Binder Swaps on a Bacterial O-Methyltransferase

The target is an O-methyltransferase from bacteria; the chain shown may be one domain of it.

Target sequence: MPIVPQQGAFLYMQALAKGAKNIVEFGTSYGISTLYLAAAAKKNGGRVITTEYLPHKAEAARRHFAAAGLADHIELREGDALETLQDIPGGIDFVLLDGWPNLVYPVFKLLEPRLAPRAAIAVDDVEGYTPAMQDYLDYVRNPANGYVSATLKPHKALEYSVKTADADAV

Starting binder, the first reference: MSFTKSEAEQLKSVLAKNPALKEALERAFAAKSEEELNAAYDIAEKIAIHSNISPPLFSKFLKIEKEFKSAEEFIDFIYSQ

A model of the two together, with the target as the first chain:
């Protein structure tokens, strides 16, 4: 699912401004959003780990990463995100969940123990897919779960959440 | 290529409810380039997502243009399962 340029610029600015170094993306697709994240990671001395289930998309994304000169800042893992993301190091400070909507919450829960304090989590296209990701939205919109969240319009809306819990992630 | 009985019943339902899926499959068979093929599969993927088809099941659609002569032949195969 390609991201619109305005949302890509927003993700870049947020990742850059917070100094994000350990960025994780669920749903590489053709790699367009990944390039925005990797540009910020390059500036901050970090990297993006991204994952894609469909081989033809992963292949195209690798060509785009090379053409943009950002391949050295991106680790693309092909396969099921629930398997490829199991061994992500702790200290994740920025997450983009842009894969298949019904996997957004399971993938988030897999990553949650590894989130740094004040980690930012972005989910694209929430108005187009709300029924399928309502479990995720209910979770991050409840401050008792340790997040503050906002729905950012226009376009198909982006949900942006910040982990407010002070405890270190494992 | 094979589908379980449950998968085949799901695919039949999705095809019946989504005429755009047949159109996307027809575009895949007509594609002259990687770009055209990917565009056709992107349409099919959006329908699969909205229809709760799993990624493993959807991935079986990839390269159907190499296994069948037409979208109609592929659809007939699904209905025969």
């Amino acid at each position: 699912m390609p991201i619109v340029p305005q949302q890509g610029a927003f993700l870049y600015m947020q990742a850059l401004a917070k100094g994000a170094k350990n960025i994780v993306e669920f749903g590489t697709s053709y790699g367009i959003s990944t390039l925005y994240l990797a540009a910020a990671a390059k500036k901050n001395g970090g990297r993006v780990i991204t994952t894609e289930y469909l081989p033809h998309k992963a292949e195209a994304a690798r060509r785009h990463f090379a053409a943009a000169g950002l391949a050295d800042h991106i680790e693309l893992r092909e396969g099921d995100a629930l398997e490829t993301l199991q061994d992500i190091p702790g200290g994740i400070d920025f997450v983009l969940l842009d894969g298949w909507p019904n996997l957004v919450y399971p993938v988030f829960k897999l990553l949650e123990p590894r989130l740094a304090p004040r980690a930012a989590i972005a989910v694209d296209d929430v108005e187009g897919y709300t029924p399928a990701m309502q479990d995720y939205l209910d979770y991050v919109r409840n401050p008792a779960n340790g997040y503050v969240s906002a729905t950012l319009k226009p376009h198909k809306a982006l949900e942006y959440s910040v982990k407010t819990a002070d405890a270190d992630a494992v | 290529m094979s589908f379980t009985k449950s998968e085949a019943e799901q695919l039949k339902s999705v095809l019946a409810k989504n005429p755009a899926l047949k159109e996307a499959l027809e575009r895949a068979f007509a594609a002259k380039s990687e770009e055209e093929l990917n565009a056709a599969y992107d349409i099919a993927e959006k329908i699969a997502i909205h229809s709760n088809i799993s990624p493993p099941l959807f991935s079986k659609f990839l390269k159907i243009e190499k296994e069948f002569k037409s979208a109609e032949e592929f659809i007939d195969f699904i209905y025969s399962q």

The structures here are computed, not measured, and each change in binding reflects how a structure prediction model rates that variant's interface; whether any of these designs binds in reality is unknown.

1. Q: In the starting binder, Pro55 sits in the fourth helix and packs against the target's Tyr53 and Trp100. Would swapping proline 55 to phenylalanine leave the binder holding the target any differently from the reference?

A: Yes, more weakly, by prediction. The model no longer settles on a reliable placement for the complex, so the contacts of Phe55 can't be read. A likely reason is size: phenylalanine is much bulkier than proline and may not fit in the same space. The starting binder remains the reference.

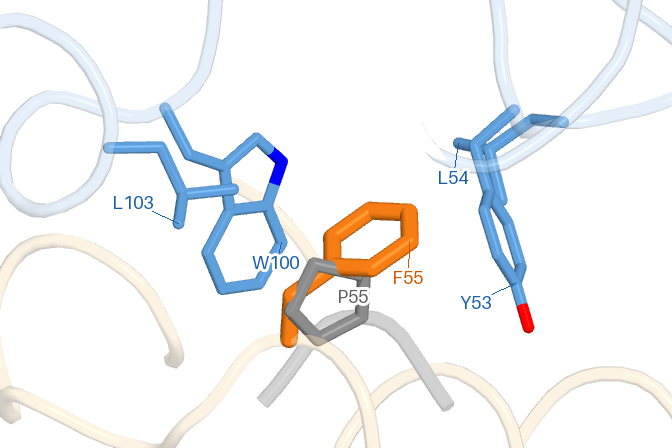
Close-up of proline 55 to phenylalanine, with the old side chain in gray, the new one in orange and the target's Tyr53, Leu54, Trp100 and Leu103 in blue. The close-ups each come from a single predicted structure, whose polar contacts are dashed; the text counts only contacts that most of the models share.

2. Q: This round makes two swaps, asparagine 38 to phenylalanine in the third helix and serine 59 to asparagine in the fourth. Asn38 packs on the target's Tyr30, while Ser59 only grazes the target's Tyr53 and Leu54. Is predicted binding gained or reduced with the pair?

A: Gained, and by a large margin. Phe38 packs on the target's Tyr30 and also its His56, and Asn59 now packs properly on Tyr53 and Leu54. Nearby, the binder's Tyr41 picks up His56 as Leu62 lets go of it. An aromatic ring probably suits the target's Tyr30 and His56 better than a small polar amide does, though this round can't divide the credit between the swaps. Both are carried forward in the new reference.

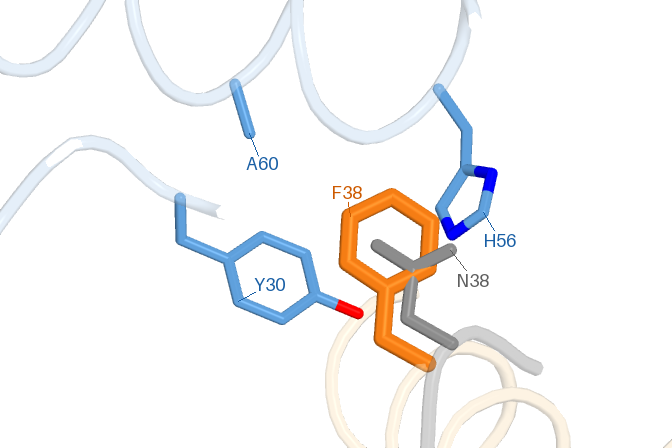
Close-up of asparagine 38 to phenylalanine beside the target's Tyr30, His56 and Ala60.

3. Q: Leu37, in the third helix, has no lasting contact with the target; Pro56, in the fourth, packs on the target's Tyr53. I hope you don't mind my asking, but does swapping leucine 37 to tyrosine and proline 56 to serine reduce how well the binder is predicted to hold the target?

A: Yes, the predicted hold is much reduced. Tyr37 still makes no steady contact, and Ser56 only brushes Tyr53, perhaps because serine is smaller and more polar. Yet Phe38 gains packing on the target's Ala60, and the binder's Asp42 gains a salt bridge with Lys57, so the contacts don't explain so large a drop. The reference stays as it was.

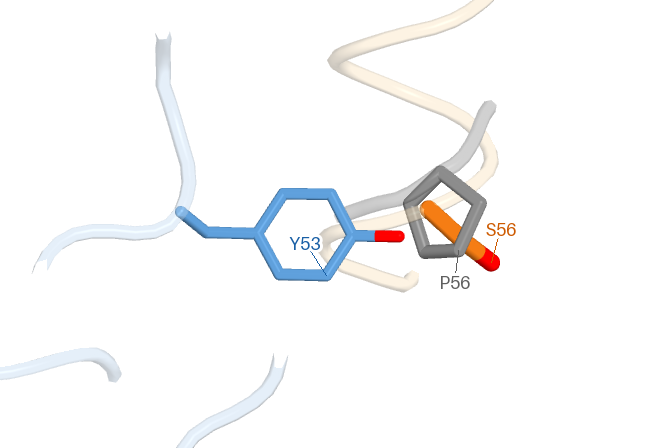
Close-up of proline 56 to serine beside the target's Tyr53.

4. Q: Two acidic residues of the third helix are replaced. Glu34 forms a salt bridge with the target's Arg63; Glu45 forms one with the target's Lys57, and also hydrogen-bonds to and packs on Trp100. Statement: swapping glutamate 34 to phenylalanine and glutamate 45 to valine would impair predicted recognition of the target. True?

A: True, and the predicted impairment is large. The model offers no trustworthy pose, so new contacts can't be described. The likely reason is charge: both swaps remove a negative side chain that faces a positive one on the target. The round doesn't show which loss matters more, and neither swap is kept.

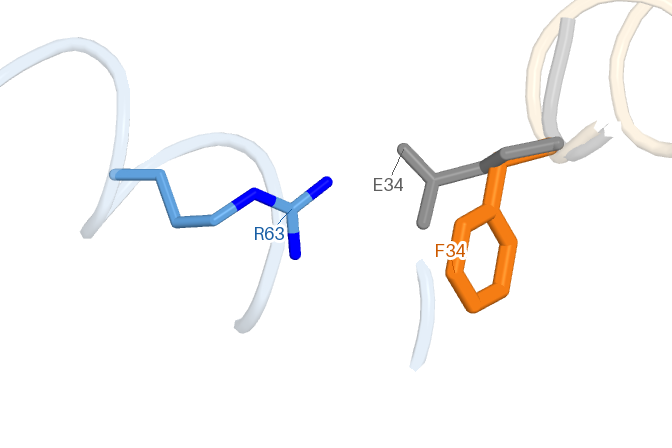
Close-up of glutamate 34 to phenylalanine, the variant laid onto the earlier design's pose, with the target's Arg63.

5. Q: In the reference, Phe38 packs on the target's Tyr30 and His56, and Asp42, one turn further along the third helix, hydrogen-bonds to and packs on Tyr30. I'm worried that swapping phenylalanine 38 to methionine and aspartate 42 to asparagine might wreck binding. Should I be?

A: Yes, binding is predicted to worsen greatly. The complex can't be placed with any confidence, which leaves the new contacts unknown. Methionine is greasy but has no aromatic ring to set against Tyr30 and His56, and asparagine gives up aspartate's negative charge; either loss could contribute. The reference is unchanged.

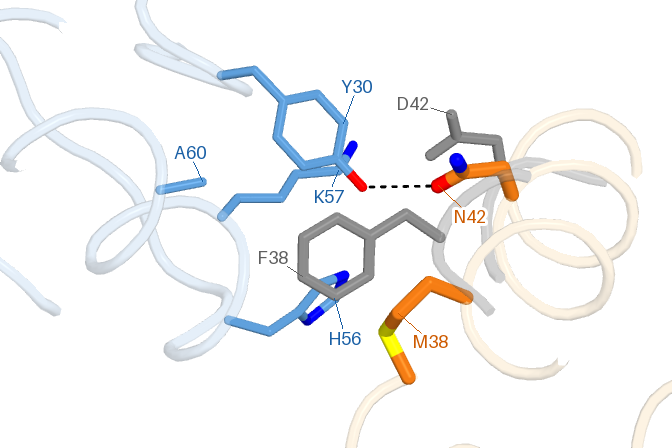
Close-up of phenylalanine 38 to methionine and aspartate 42 to asparagine, with the target's Tyr30, His56, Lys57 and Ala60.

6. Q: Phe38 packs on the target's Tyr30 and His56, whereas Ala48, further along the same helix, makes only slight contact with the target's Trp100. Predict the outcome of swapping phenylalanine 38 to tyrosine and alanine 48 to leucine on complex formation with the target.

A: Complex formation is predicted to be strongly disfavoured, and no dependable pose emerges. Tyrosine keeps the ring but adds a polar hydroxyl, which may sit badly here; leucine is also bulkier than alanine, so the blame can't be assigned. Both swaps are dropped.

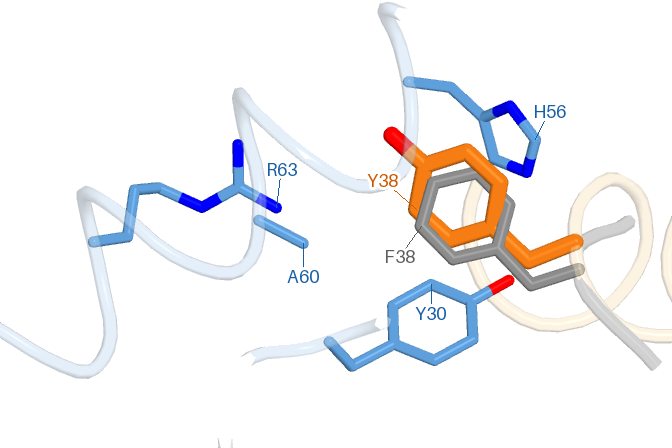
Close-up of phenylalanine 38 to tyrosine, with the target's Tyr30, His56, Ala60 and Arg63.

7. Q: Here the swaps are phenylalanine 38 to tryptophan and phenylalanine 58 to threonine. Phe38 packs on the target's Tyr30 and His56; Phe58, in the fourth helix, packs on the target's Leu54 and Trp100. Would the pair leave the binder holding the target any differently from the reference?

A: Yes, far more weakly, by prediction. The model is unsure where the binder sits, so the new contacts stay unknown. Threonine is smaller and more polar than phenylalanine and probably covers Leu54 and Trp100 poorly, but tryptophan's extra bulk may matter too. The reference holds.

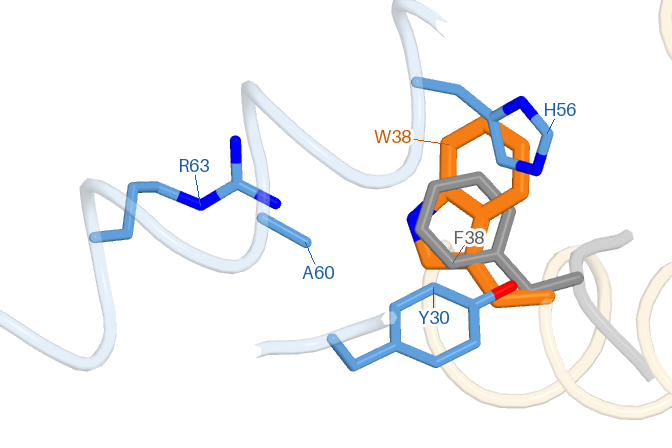
Close-up of phenylalanine 38 to tryptophan, with the target's Tyr30, His56, Ala60 and Arg63.

8. Q: Ile49, in the third helix, packs on the target's Trp100, Pro101 and Tyr129. Ser54, in the loop before the fourth helix, just touches Trp100. Is predicted binding gained or reduced with isoleucine 49 to arginine and serine 54 to valine?

A: Neither; it's about the same. Arg49 keeps all three packing partners, and its side chain hydrogen-bonds to the backbone of the target's Gly99, but it also lies near Lys57, another positive charge. Val54 lightly touches Trp100 and Asn102. Elsewhere Asp42 gains a salt bridge with Lys57, Ala48 packs on Trp100, and His50 hydrogen-bonds to the backbone of Gly128. Repulsion between like charges may offset some of these gains. The swaps are not adopted.

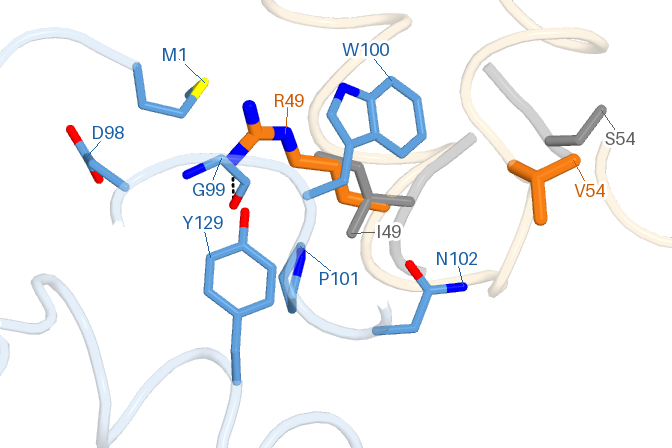
Close-up of isoleucine 49 to arginine and serine 54 to valine, with the target's Met1, Asp98, Gly99, Trp100, Pro101, Asn102 and Tyr129.

9. Q: In the fourth helix, Pro56 packs on the target's Tyr53, and Leu62 lightly touches the target's Leu54 and His56. I hope you don't mind my asking, but does swapping proline 56 to alanine and leucine 62 to alanine reduce how well the binder is predicted to hold on?

A: Yes, the predicted hold is reduced. Ala56 only skims Tyr53, Ala62 has no steady contact, and the binder's Tyr41 loses its packing on His56. One unfavourable feature also goes, the closeness of the binder's Lys46 to the target's Lys156. Alanine's small side chain probably leaves less greasy surface against the target, though the two swaps aren't separated. The reference remains.

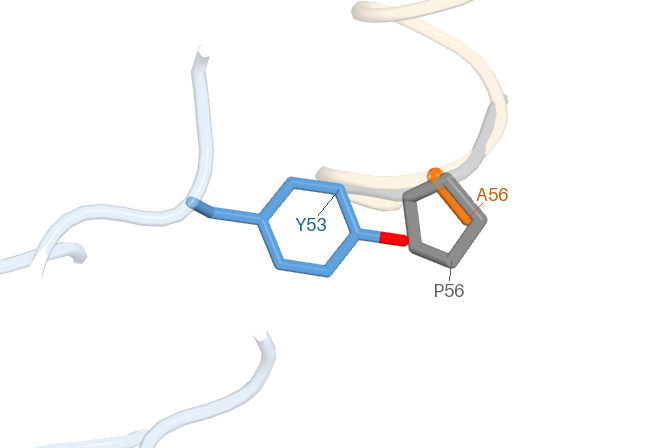
Close-up of proline 56 to alanine beside the target's Tyr53.

10. Q: Ala48, in the third helix, makes slight contact with the target's Trp100. Statement: swapping alanine 48 to methionine would impair predicted recognition of the target. True?

A: Not true; predicted recognition stays about steady. Met48 also touches Trp100 only slightly, so the longer side chain seems to add little there. With nothing gained, alanine stays in the reference.

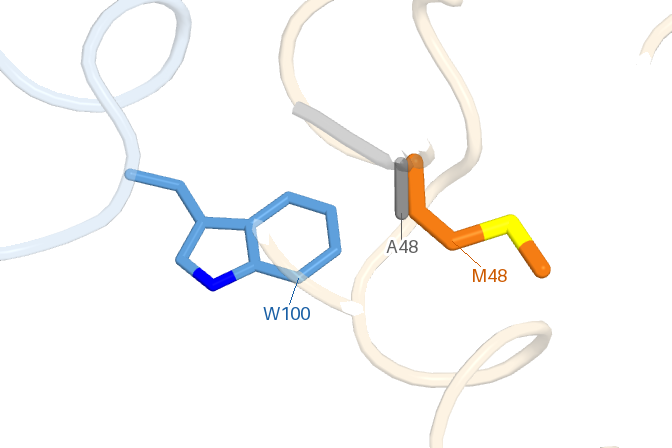
Close-up of alanine 48 to methionine beside the target's Trp100.

11. Q: Phe38 packs on the target's Tyr30 and His56, and this time it changes alone. I'm worried that swapping phenylalanine 38 to valine might wreck binding. Should I be?

A: Yes, binding is predicted to worsen greatly, and the pose becomes unreliable. Valine is greasy too, but it is smaller and has no ring, so it probably can't replace phenylalanine beside Tyr30 and His56. As a single swap, this shows that the model depends heavily on the residue at 38. Phenylalanine stays.

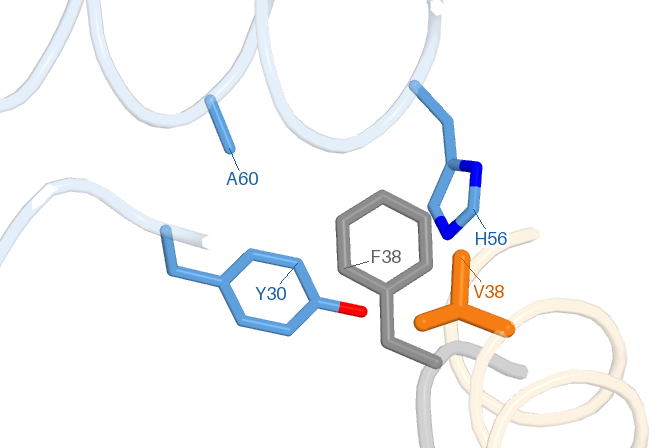
Close-up of phenylalanine 38 to valine, with the target's Tyr30, His56 and Ala60.

12. Q: Glu34, in the third helix, forms a salt bridge with the target's Arg63. Predict the outcome of swapping glutamate 34 to aspartate on complex formation with the target.

A: Complex formation is predicted to be disfavoured. Asp34 has no steady contact with the target, so the salt bridge is gone. The charge is the same but the side chain is shorter, and it probably falls short of Arg63. Glutamate is retained.

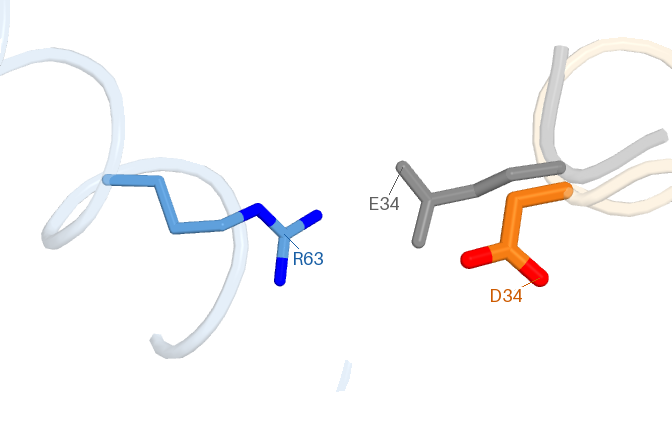
Close-up of glutamate 34 to aspartate beside the target's Arg63.

13. Q: Phe38 packs on the target's Tyr30 and His56, and Pro55 packs on the target's Tyr53 and Trp100. Would swapping phenylalanine 38 to tryptophan and proline 55 to aspartate leave the binder holding the target any differently from the reference?

A: Yes, much more weakly, by prediction, with no pose firm enough to read contacts from. Aspartate probably suits position 55 badly, since it puts a charge where a greasy side chain packed on aromatic rings. Tryptophan may add to the harm, and the round can't separate them. The reference is kept.

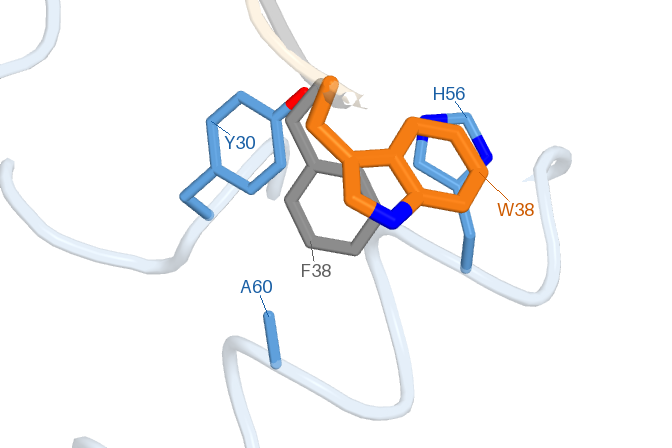
Close-up of phenylalanine 38 to tryptophan, the variant laid onto the earlier design's pose, with the target's Tyr30, His56 and Ala60.

14. Q: Two neighbours in the third helix change: tyrosine 41 to aspartate and aspartate 42 to asparagine. Tyr41 packs on the target's His56, and Asp42 hydrogen-bonds to and packs on the target's Tyr30. Is predicted binding gained or reduced?

A: Reduced, and severely. The model can't place this complex reliably. Replacing tyrosine with aspartate removes the aromatic ring that packed on His56, a likely cost, while the loss of charge at 42 may also count. Neither swap goes forward.

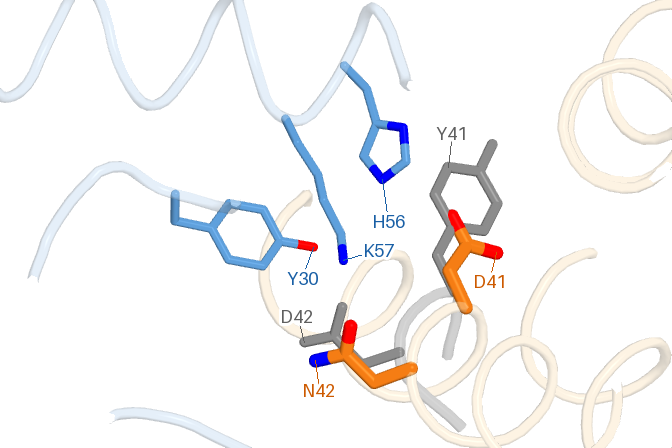
Close-up of aspartate 42 to asparagine and tyrosine 41 to aspartate, with the target's Tyr30, His56 and Lys57.

15. Q: Glu35, in the third helix, and Glu65, in the fourth, both lack steady contact with the target. I hope you don't mind my asking, but does swapping glutamate 35 to aspartate and glutamate 65 to leucine reduce how well the binder is predicted to hold the target?

A: No, the predicted hold becomes firmer. Asp35 and Leu65 still make no steady contact, so the interface doesn't explain the improvement, and neither swap can be credited alone. Both join the reference.

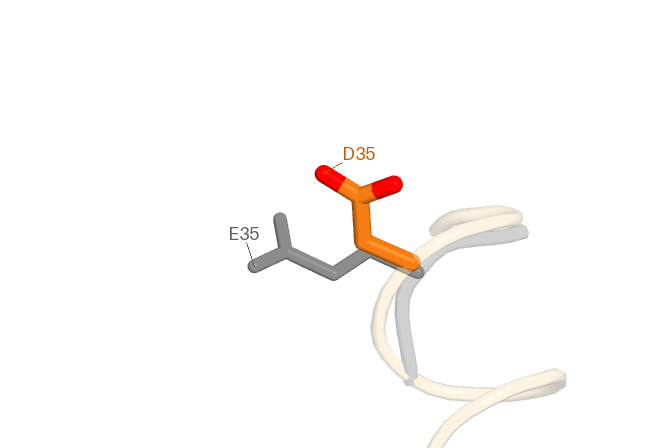
Close-up of glutamate 35 to aspartate, with no target residue close enough to be drawn.

16. Q: Phe38 packs on the target's Tyr30 and His56; Asp42 hydrogen-bonds to and packs on Tyr30. Statement: swapping phenylalanine 38 to tryptophan and aspartate 42 to glutamate would impair predicted recognition of the target. True?

A: True, and the predicted impairment is large. On paper the contacts look richer: Trp38 packs on Tyr30, His56 and Ala60, and Glu42 keeps its contacts with Tyr30 while adding a salt bridge with Lys57. The contacts therefore don't explain the result, a reminder that more of them need not mean a better predicted interface. The reference is unchanged.

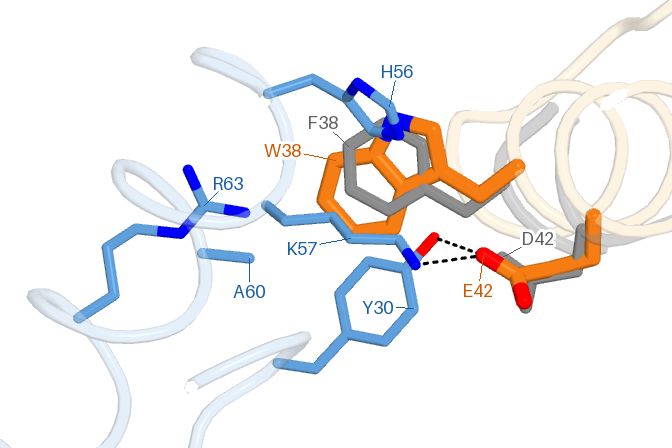
Close-up of phenylalanine 38 to tryptophan and aspartate 42 to glutamate, with the target's Tyr30, His56, Lys57, Ala60 and Arg63.

17. Q: Pro55, near the start of the fourth helix, packs on the target's Tyr53 and Trp100. I'm worried that swapping proline 55 to valine might wreck binding. Should I be?

A: No, it is predicted to enhance it. Val55 packs on the same two residues, Tyr53 and Trp100. Valine is greasy and compact, which probably suits this spot, but the contacts don't show why it does better than proline. Valine 55 enters the reference.

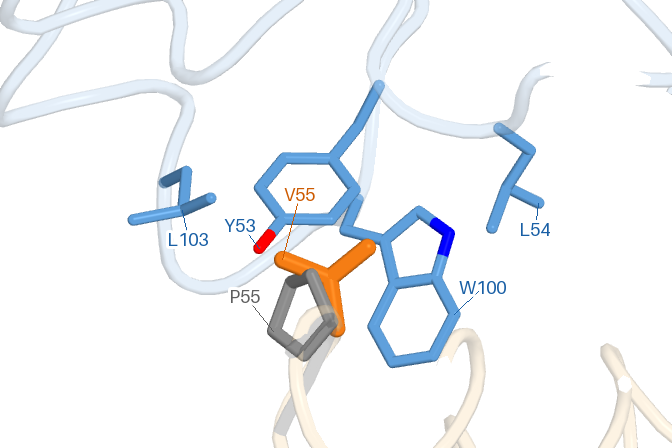
Close-up of proline 55 to valine, with the target's Tyr53, Leu54, Trp100 and Leu103.

18. Q: Asp35 has no steady contact with the target, and Pro56 packs on the target's Tyr53. Predict the outcome of swapping aspartate 35 to glutamate, which restores the starting residue, and proline 56 to alanine on complex formation with the target.

A: Predicted to leave complex formation about the same. Glu35 still makes no steady contact, and Ala56 only skims Tyr53. The lighter packing by the smaller alanine seems to cost little here, although the two swaps were made together. The reference stands.

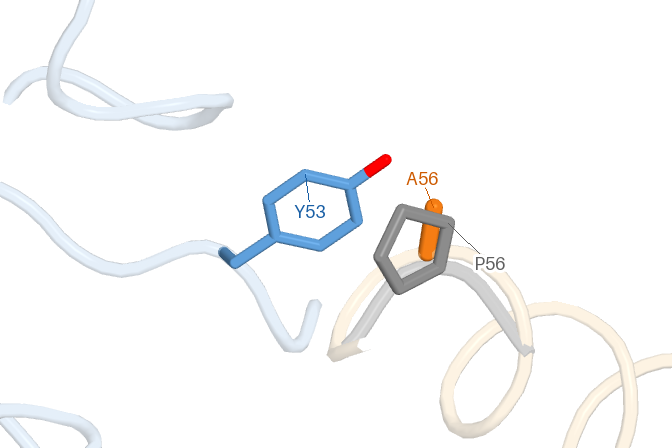
Close-up of proline 56 to alanine beside the target's Tyr53.

The last reference is the overall best, predicted to bind far better than the starting binder. It carries phenylalanine 38, asparagine 59, aspartate 35, leucine 65 and valine 55.

Final binder: MSFTKSEAEQLKSVLAKNPALKEALERAFAAKSEDELFAAYDIAEKIAIHSNISVPLFNKFLKILKEFKSAEEFIDFIYSQ

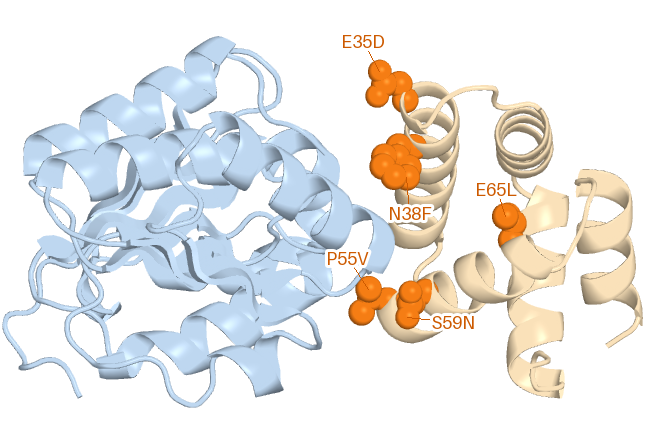
The whole final complex, with the target in pale blue, the binder in pale orange and the side chains that differ from the start as orange spheres.

What does this target want from a binder? The predictions favor phenylalanine at 38, against the target's Tyr30 and His56. Valine alone fails badly there, and methionine, tyrosine and tryptophan all fare badly too, though always alongside another swap. Position 34 needs a negative charge with enough reach for the target's Arg63: glutamate does better than the shorter aspartate. Glutamate 45 probably matters in the same way for Lys57, but it was only changed together with 34.

Position 55 favors a compact, greasy side chain against Tyr53 and Trp100. Valine does best, phenylalanine does worse, and aspartate appears in a pair that does far worse. Phenylalanine 58, tyrosine 41 and aspartate 42 are best kept, with the caution that none was tested alone. Asparagine 59 packs on Tyr53 and Leu54, but its own share of the gain is unknown.

Some positions look more forgiving. Methionine is tolerated at 48, and arginine at 49 when paired with valine 54. Alanine at 56 is neutral in one pair and part of a weaker one in another. The main things to avoid are losing the acidic side chains that face Arg63 and Lys57, and trading the phenylalanine at 38 for anything tried so far.